# Reshaping a minibinder against a Paenibacillaceae O-methyltransferase

The target was an O-methyltransferase from Paenibacillaceae, possibly just one domain of it.

Target sequence: MYIEQLSLARQLDLVFNEIQEELSSLSSGIVFLHIRNNTIGKFGVIHDPIQGCESKDLSFHQGLTSKQIYAFKKMAIHSLKYKSHWTHGQISFEFALKNKKLATSVQFESNYNMANLLSRSNENISSRC

Starting minibinder, 63 residues: QEESEEEIARSFIRLFARRRLRRLRARGESGGNSEAEFETILRILTENFEIFLLFFLPLNSSQ

Predicted starting complex, target first:
């Protein structure tokens, strides 16, 4: 329960604590955050699809180790400095293990409300075409 | 036998690009030309290093 607004960094720390066990069983995937009013409203993990052709040598993969999960969290928190000023949208933290190396990527998606834009653009309502 | 860091980075970039394309299609946000969209995503990932965070963690701890 958030009575006061925590920073996104602190909220993200809570997210990783919640999903760390799940991450320990995954070698690849996406941690997504839905941001509303600069607050994480929904989060989760997207797993890679399972396909017959890709599973010909599917053994139990070791997921992220505790050190790798910590490194992933640190990189995710660090990436927040690249977030622009939007307060509504989505952040996706992609990860993958290959040859015992961890790679991550972040994607920001800002969302805008068209009704708000139209109300601000009343002066620019000449849409004759 | 041993991959260069550049080859490893390129393989991750391609993996992330394919995954992004799959998500766009699943969300109904793809324009239907998967190859053109893939190349666009691939170019964006390749050209925007400052927003692509790549972390290599060596497993050198005693195991």
């Amino acid at each position: 329960m958030y009575i006061e607004q925590l920073s996104l960094a602190r909220q993200l720390d809570l997210v990783f604590n919640e999903i760390q066990e799940e991450l320990s069983s995954l070698s690849s995937g996406i941690v997504f955050l839905h941001i509303r009013n600069n607050t994480i409203g929904k989060f989760g993990v997207i797993h890679d699809p399972i396909q017959g052709c890709e599973s010909k040598d599917l053994s139990f993969h070791q997921g992220l180790t505790s050190k790798q999960i910590y490194a992933f969290k640190k990189m995710a928190i660090h990436s927040l400095k690249y977030k622009s000023h939007w307060t509504h949208g989505q952040i996706s933290f992609e990860f993958a293990l290959k040859n015992k190396k961890l790679a991550t990527s972040v994607q920001f998606e800002s969302n805008y409300n068209m009704a708000n834009l139209l109300s601000r653009s009343n002066e620019n309502i000449s849409s004759r075409c | 036998q041993e991959e260069s860091e550049e080859e490893i980075a390129r393989s991750f970039i391609r993996l992330f690009a394919r995954r992004r394309l799959r998500r766009l299609r699943a969300r109904g946000e793809s324009g239907g030309n998967s190859e053109a969209e893939f190349e666009t995503i691939l170019r964006i990932l390749t050209e925007n290093f400052e927003i692509f965070l790549l972390f290599f963690l060596p497993l050198n701890s005693s195991q």

The site combined a target helix, running through A71, M75, H78 and Y82, with neighbouring strands that included S28 to I30 and much of E94 to V106. The binder's first helix laid F12 and F16 across the strands and offered R19 and R20 to the acidic target residue E94. Its second helix brought F52, F55 and F56 against the site.

Every structure and outcome here came from computational prediction, so the effects on binding are plausible estimates rather than measurements. Each trial was built on, and compared with, the template, meaning the best design up to then.

## Trial 1: R20K/I44K/E50P/L54K

According to the prediction, R20K/I44K/E50P/L54K made the binder worse at holding the target. Binder R20 had formed a salt bridge with target E94 and a hydrogen bond to S105. On the second helix, E50 and L54 had only grazed the target, and I44 had no lasting contact. The variant could not be placed reliably, so no single swap could be blamed.

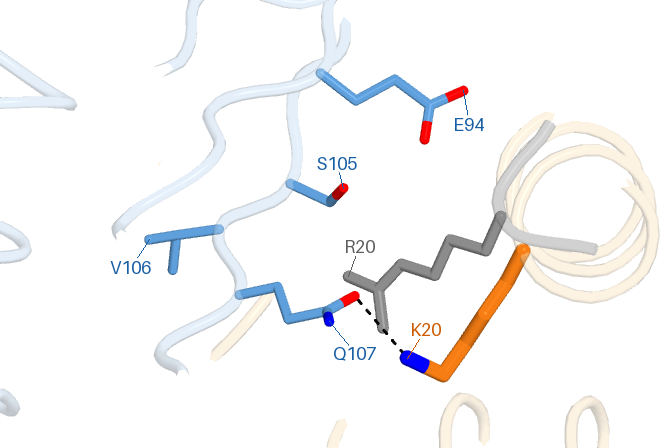
R20K beside target E94, S105 and Q107, with the old side chain gray, the new one orange and target residues blue. The close-ups each come from a single predicted structure, whose polar contacts are dashed; the description keeps to bonds found in a majority of the models.

## Trial 2: R20K/P58M

The R20K/P58M variant was judged likely to bind far more avidly than the template, and replaced it. K20 gave up the arginine's bonds and only brushed target Q107. M58 settled against target H78, where the proline had made no regular contact. Binder F55 gained target Y82 and V106, and F52 gained T104, although I8 lost K101.

Proline lacks the backbone hydrogen that helices use for hydrogen bonding, so its removal may have helped the second helix seat itself. The two swaps were not separated, however.

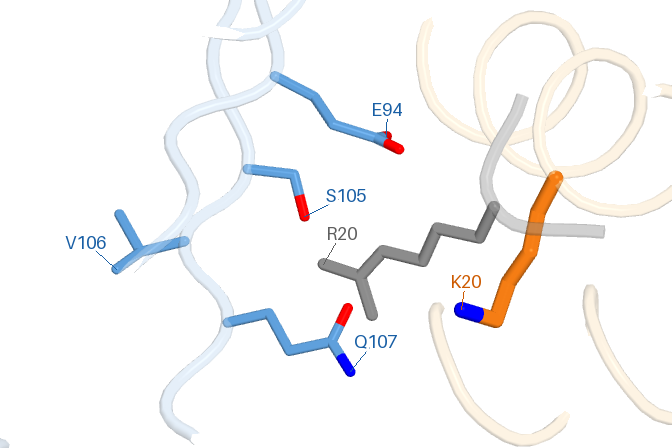
R20K with target E94, S105, V106 and Q107.

## Trial 3: L54K

On this prediction, L54K made binding much stronger, and it was carried forward. The leucine had skimmed target Y82, and the lysine lay just as lightly by H78 and Y82. Elsewhere, binder R23 gained a salt bridge to target E94 and M58 reached M75, while R19 lost its hydrogen bonds to the backbone of G29 and F95.

A polar side chain may have suited this edge of the interface better, though lysine's own contacts hardly explained the gain. Both R20K and L54K had appeared in trial 1, so that setback presumably came from the accompanying swaps or the different background.

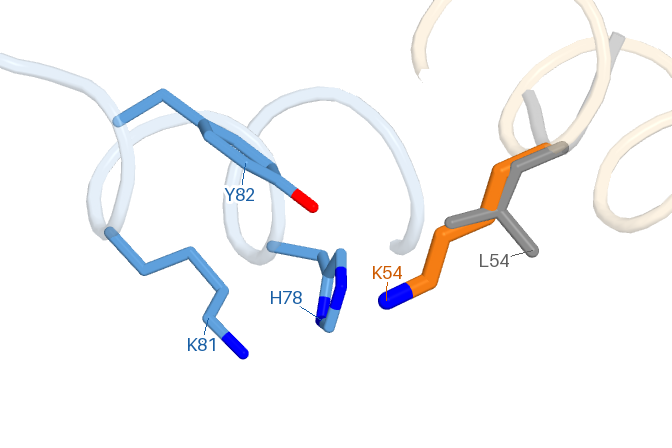
L54K near target H78, K81 and Y82.

## Trial 4: L59I/N60W

L59I/N60W left the design a far weaker binder in the model, with no dependable bound arrangement. Binder L59 had nestled between the target's helix and strand, among A71, F72, M75 and L102 to T104. N60 had hydrogen-bonded to the backbone of target L102. Isoleucine branches closer to the backbone and may have fitted that hollow poorly, while tryptophan replaced a small amide with a bulky ring. Either could have been responsible.

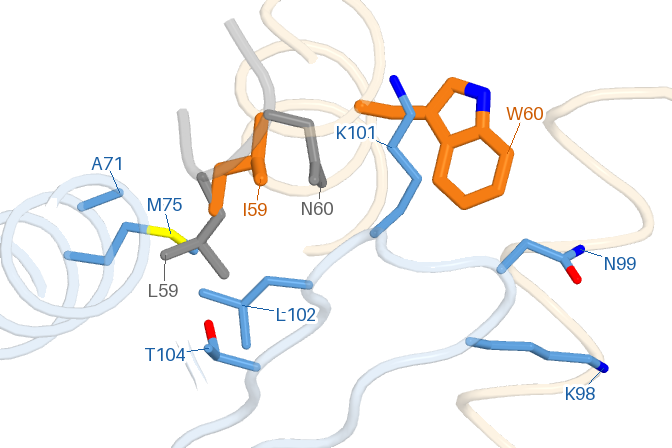
L59I/N60W among target residues including A71, M75, K101 and L102.

## Trial 5: S11L

S11L came out with a large drop in predicted affinity. The serine, on the binder's first helix, had hydrogen-bonded to target K98. Leucine has no side-chain group for such a bond and found no replacement contact, and neighbouring binder F12 lost target L97. This single swap suggested that the small polar link helped hold that part of the helix down.

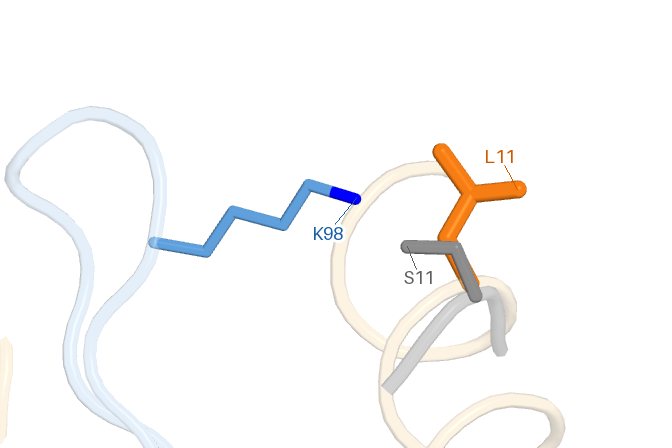
S11L beside target K98.

## Trial 6: F12I/R19A/F55L/N60D

With F12I/R19A/F55L/N60D, the binder was predicted to hold the target far less well, and its position became uncertain. F12 had covered the target strands around A96 and A103, R19 had paired with D48 and E94, and F55 had spanned M75, S79, Y82 and V106. The swaps removed aromatic surface and a positive charge together, and took away the amide N60 could use to donate a bond to target L102. Their shares of the loss could not be told apart.

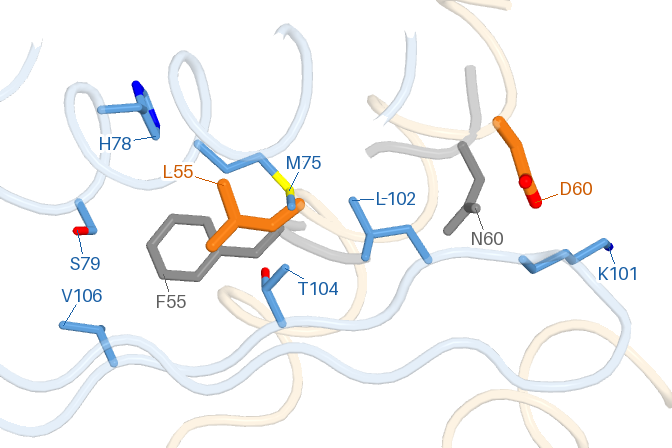
F55L and N60D with target residues including M75, S79, L102 and V106.

## Trial 7: S4T/S34E/L45M/S61P

The S4T/S34E/L45M/S61P variant was expected to bind more avidly than the template, and all four swaps were kept. Positions 4 and 61 lay in binder loops, and 34 and 45 in the second helix. Only L45 had touched the target, faintly at S105, and none of the new residues engaged it consistently. The contacts did not explain the improvement, though an effect on the binder's own fold was conceivable.

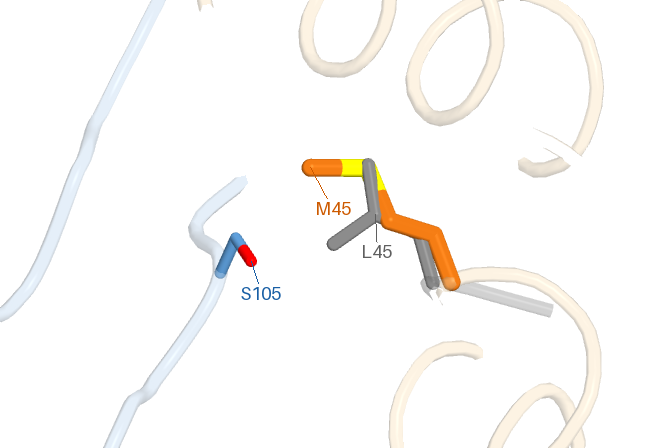
L45M near target S105.

## Trial 8: E5A

Going by the prediction, E5A made essentially no difference to binding, and the template stayed. The glutamate, at the start of the binder's first helix, had formed a salt bridge with target K101, which alanine could not maintain. Exposed charge pairs compete with water and often contribute little, which may have been the case here.

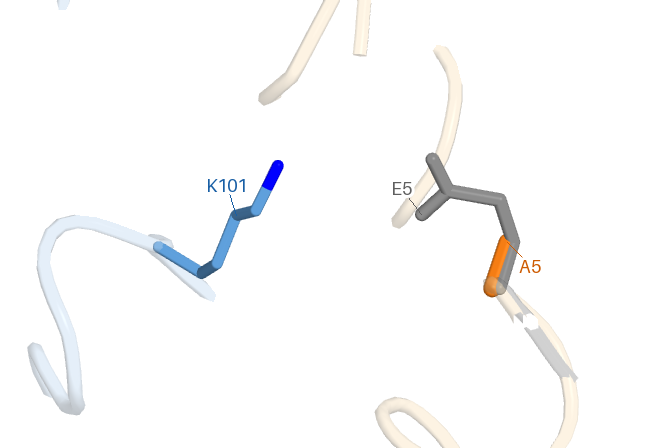
E5A beside target K101.

## Trial 9: F16N/R19F/L59S/N60G

F16N/R19F/L59S/N60G produced a much weaker predicted binder, with no trustworthy placement on the target. Binder F16 had lain across both target strands, over E94 to A96 and A103 to S105. Making it and L59 small and polar probably stripped away much of the buried hydrophobic surface. R19F also removed the charge facing target D48 and E94, and N60G the side chain beside K101 and L102, so the cause remained shared or unresolved.

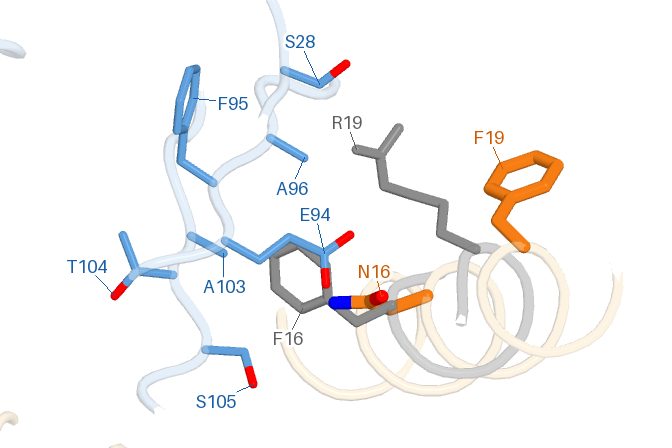
F16N and R19F, laid onto the earlier design's pose, with target residues including E94, A96, A103 and S105.

## Trial 10: M58Q

For M58Q, the computed affinity fell sharply. Methionine had rested against both M75 and H78 on the target helix, whereas glutamine kept only M75. Binder F55 also lost target V106 and L59 lost F72, although K20 gained a hydrogen bond to Q107. Since the two side chains are similar in length, and neither carries proline's helix penalty, methionine's nonpolar character probably mattered in its own right.

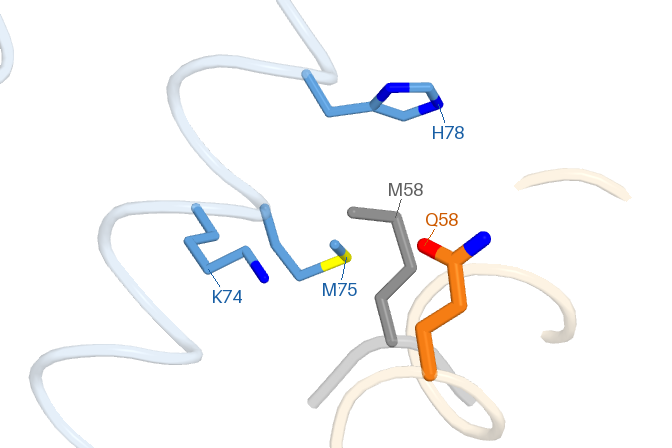
M58Q against target K74, M75 and H78.

## Trial 11: N33P/F38Y

N33P/F38Y was predicted to leave the binder no better or worse at holding the target, and was not adopted. Position 33 sat in the loop between the binder's helices and 38 in the second helix. Neither engaged the target before or after, consistent with the neutral result.

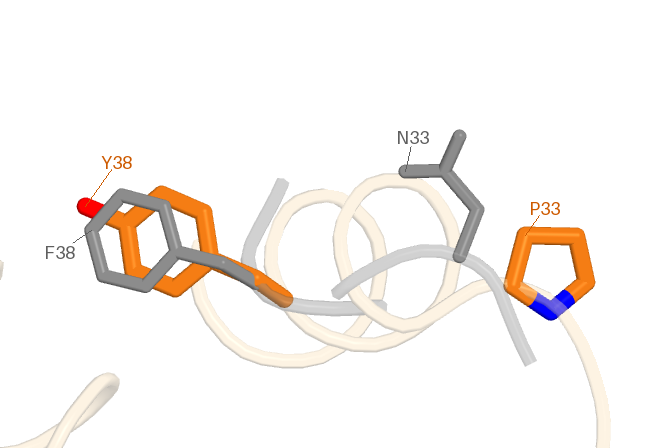
N33P/F38Y, with no target residue close enough to be drawn.

## Trial 12: R23M/F55I

The R23M/F55I variant was modelled as binding less avidly than the template. Binder M23 still leaned on target I30 but could not keep the arginine's salt bridge to E94. I55 retained only M75 from the broad patch the phenylalanine had covered. Nearby, binder I51 lost target Y82, M58 lost H78 and L59 lost F72. New contacts from binder R19 to target G29, I30 and F95 apparently did not compensate. The lost charge, the looser second helix, or both could have accounted for the decline.

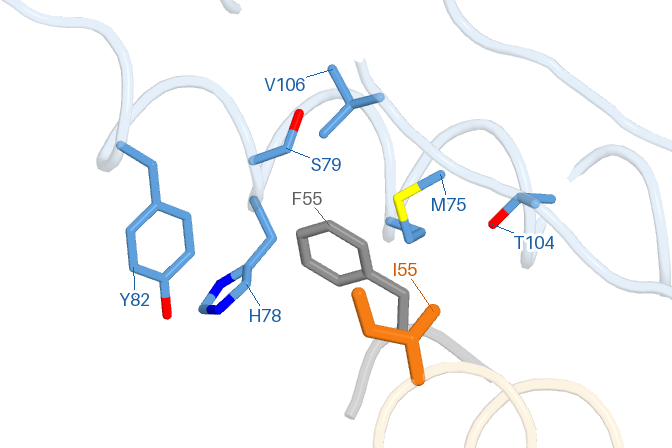
F55I with target residues including M75, S79, Y82 and V106.

## Trial 13: E5A/L15Y/K54E/F55L

On this prediction, E5A/L15Y/K54E/F55L left binding about where it was, so the template was retained. Binder L55, like isoleucine before it, kept only target M75. The salt bridge from E5 to target K101 went, as did the contact between F12 and L97. In return, Y15 lay against target A96 and K98, where leucine had merely skimmed A96, and E54 hydrogen-bonded to H78 and Y82.

Gains may have offset losses. In this combination, at least, neither the ring at 55 nor the positive charge at 54 was indispensable.

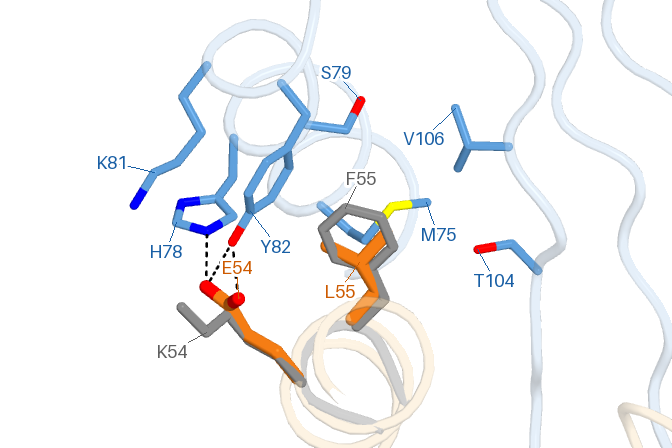
F55L and K54E with target residues including M75, H78 and Y82.

## Trial 14: E47K/E50P

E47K/E50P gave an equally good binder in the model and was not carried forward. Both positions lay on the binder's second helix, with no persistent target contact in either version. Even proline was tolerated here, a caution against blaming E50P alone for trial 1.

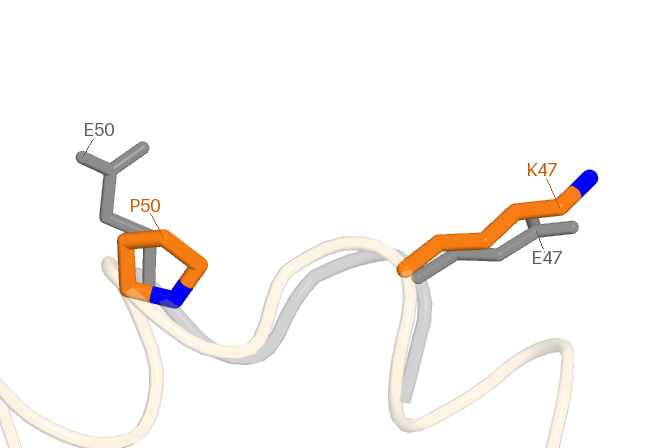
E47K/E50P, with no target residue near enough to show.

## Trial 15: E5K

E5K registered as roughly level in predicted affinity, leaving the template in place. It put a positive charge near target K101 and abolished the salt bridge, with no new contact. Together with E5A, this suggested that the pair contributed little.

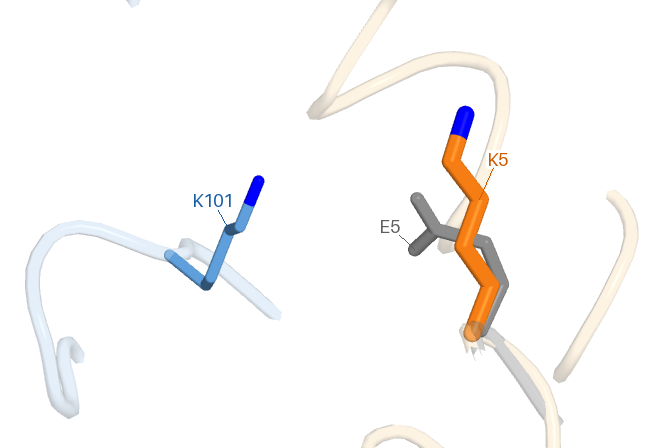
E5K beside target K101.

## Trial 16: F12W/R19H

According to the prediction, F12W/R19H made the binder far worse at holding the target. W12 kept most of the phenylalanine's partners but lost target K101. H19, shorter than arginine and usually neutral, hydrogen-bonded to target E94 in place of the salt bridges to D48 and E94. Binder E5 lost K101, F56 lost L102, and S11 lost its bond to K98, the link implicated in trial 5. The larger ring may have disturbed that corner, but the missing charge was an equally plausible cause.

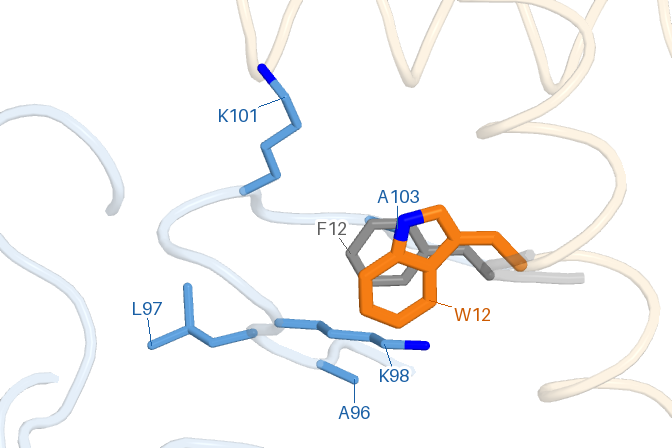
F12W against target A96, L97, K98, K101 and A103.

## What this target wants from a binder

The best design was the one from trial 7, carrying S4T/R20K/S34E/L45M/L54K/P58M/S61P. It was predicted to bind far better than the starting design, with a confidently modelled interface.

Final sequence: QEETEEEIARSFIRLFARRKLRRLRARGESGGNEEAEFETILRIMTENFEIFLKFFLMLNPSQ

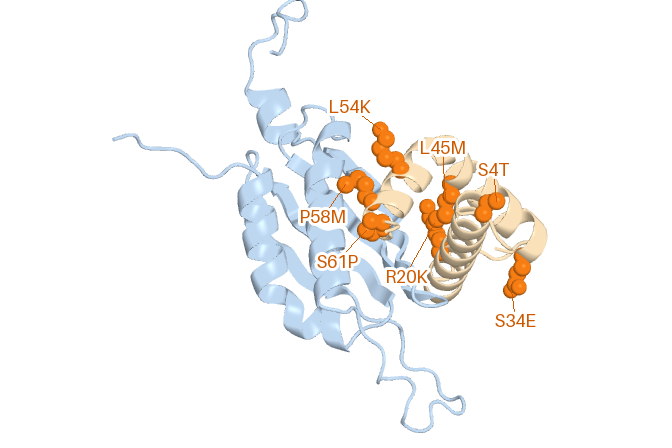
The final complex, with the target pale blue, the binder pale orange and side chains changed from the start as orange spheres.

The predictions favored a hydrophobic face ringed by polar contacts. Binder F12 and F16 covered the target strands, joined by F52 and F56, while I51, F55, M58 and L59 met the target helix, with L59 filling the hollow between helix and strand. Around them, R19 and R23 faced the acidic patch at target D48 and E94, and N60 bonded to the backbone of L102.

Single swaps gave the clearest guidance, favoring a small hydrogen-bonding residue at 11, nonpolar methionine over glutamine at 58, and a polar residue rather than leucine at 54. Charge at position 5 mattered little, and a smaller residue at 55 held level only alongside new contacts elsewhere. Every variant that altered F12, F16, R19, L59 or N60 fared far worse. Those changes always came in groups, but the predictions favored leaving these residues intact and avoiding reshaped hydrophobic anchors or lost positive charge opposite the acidic patch.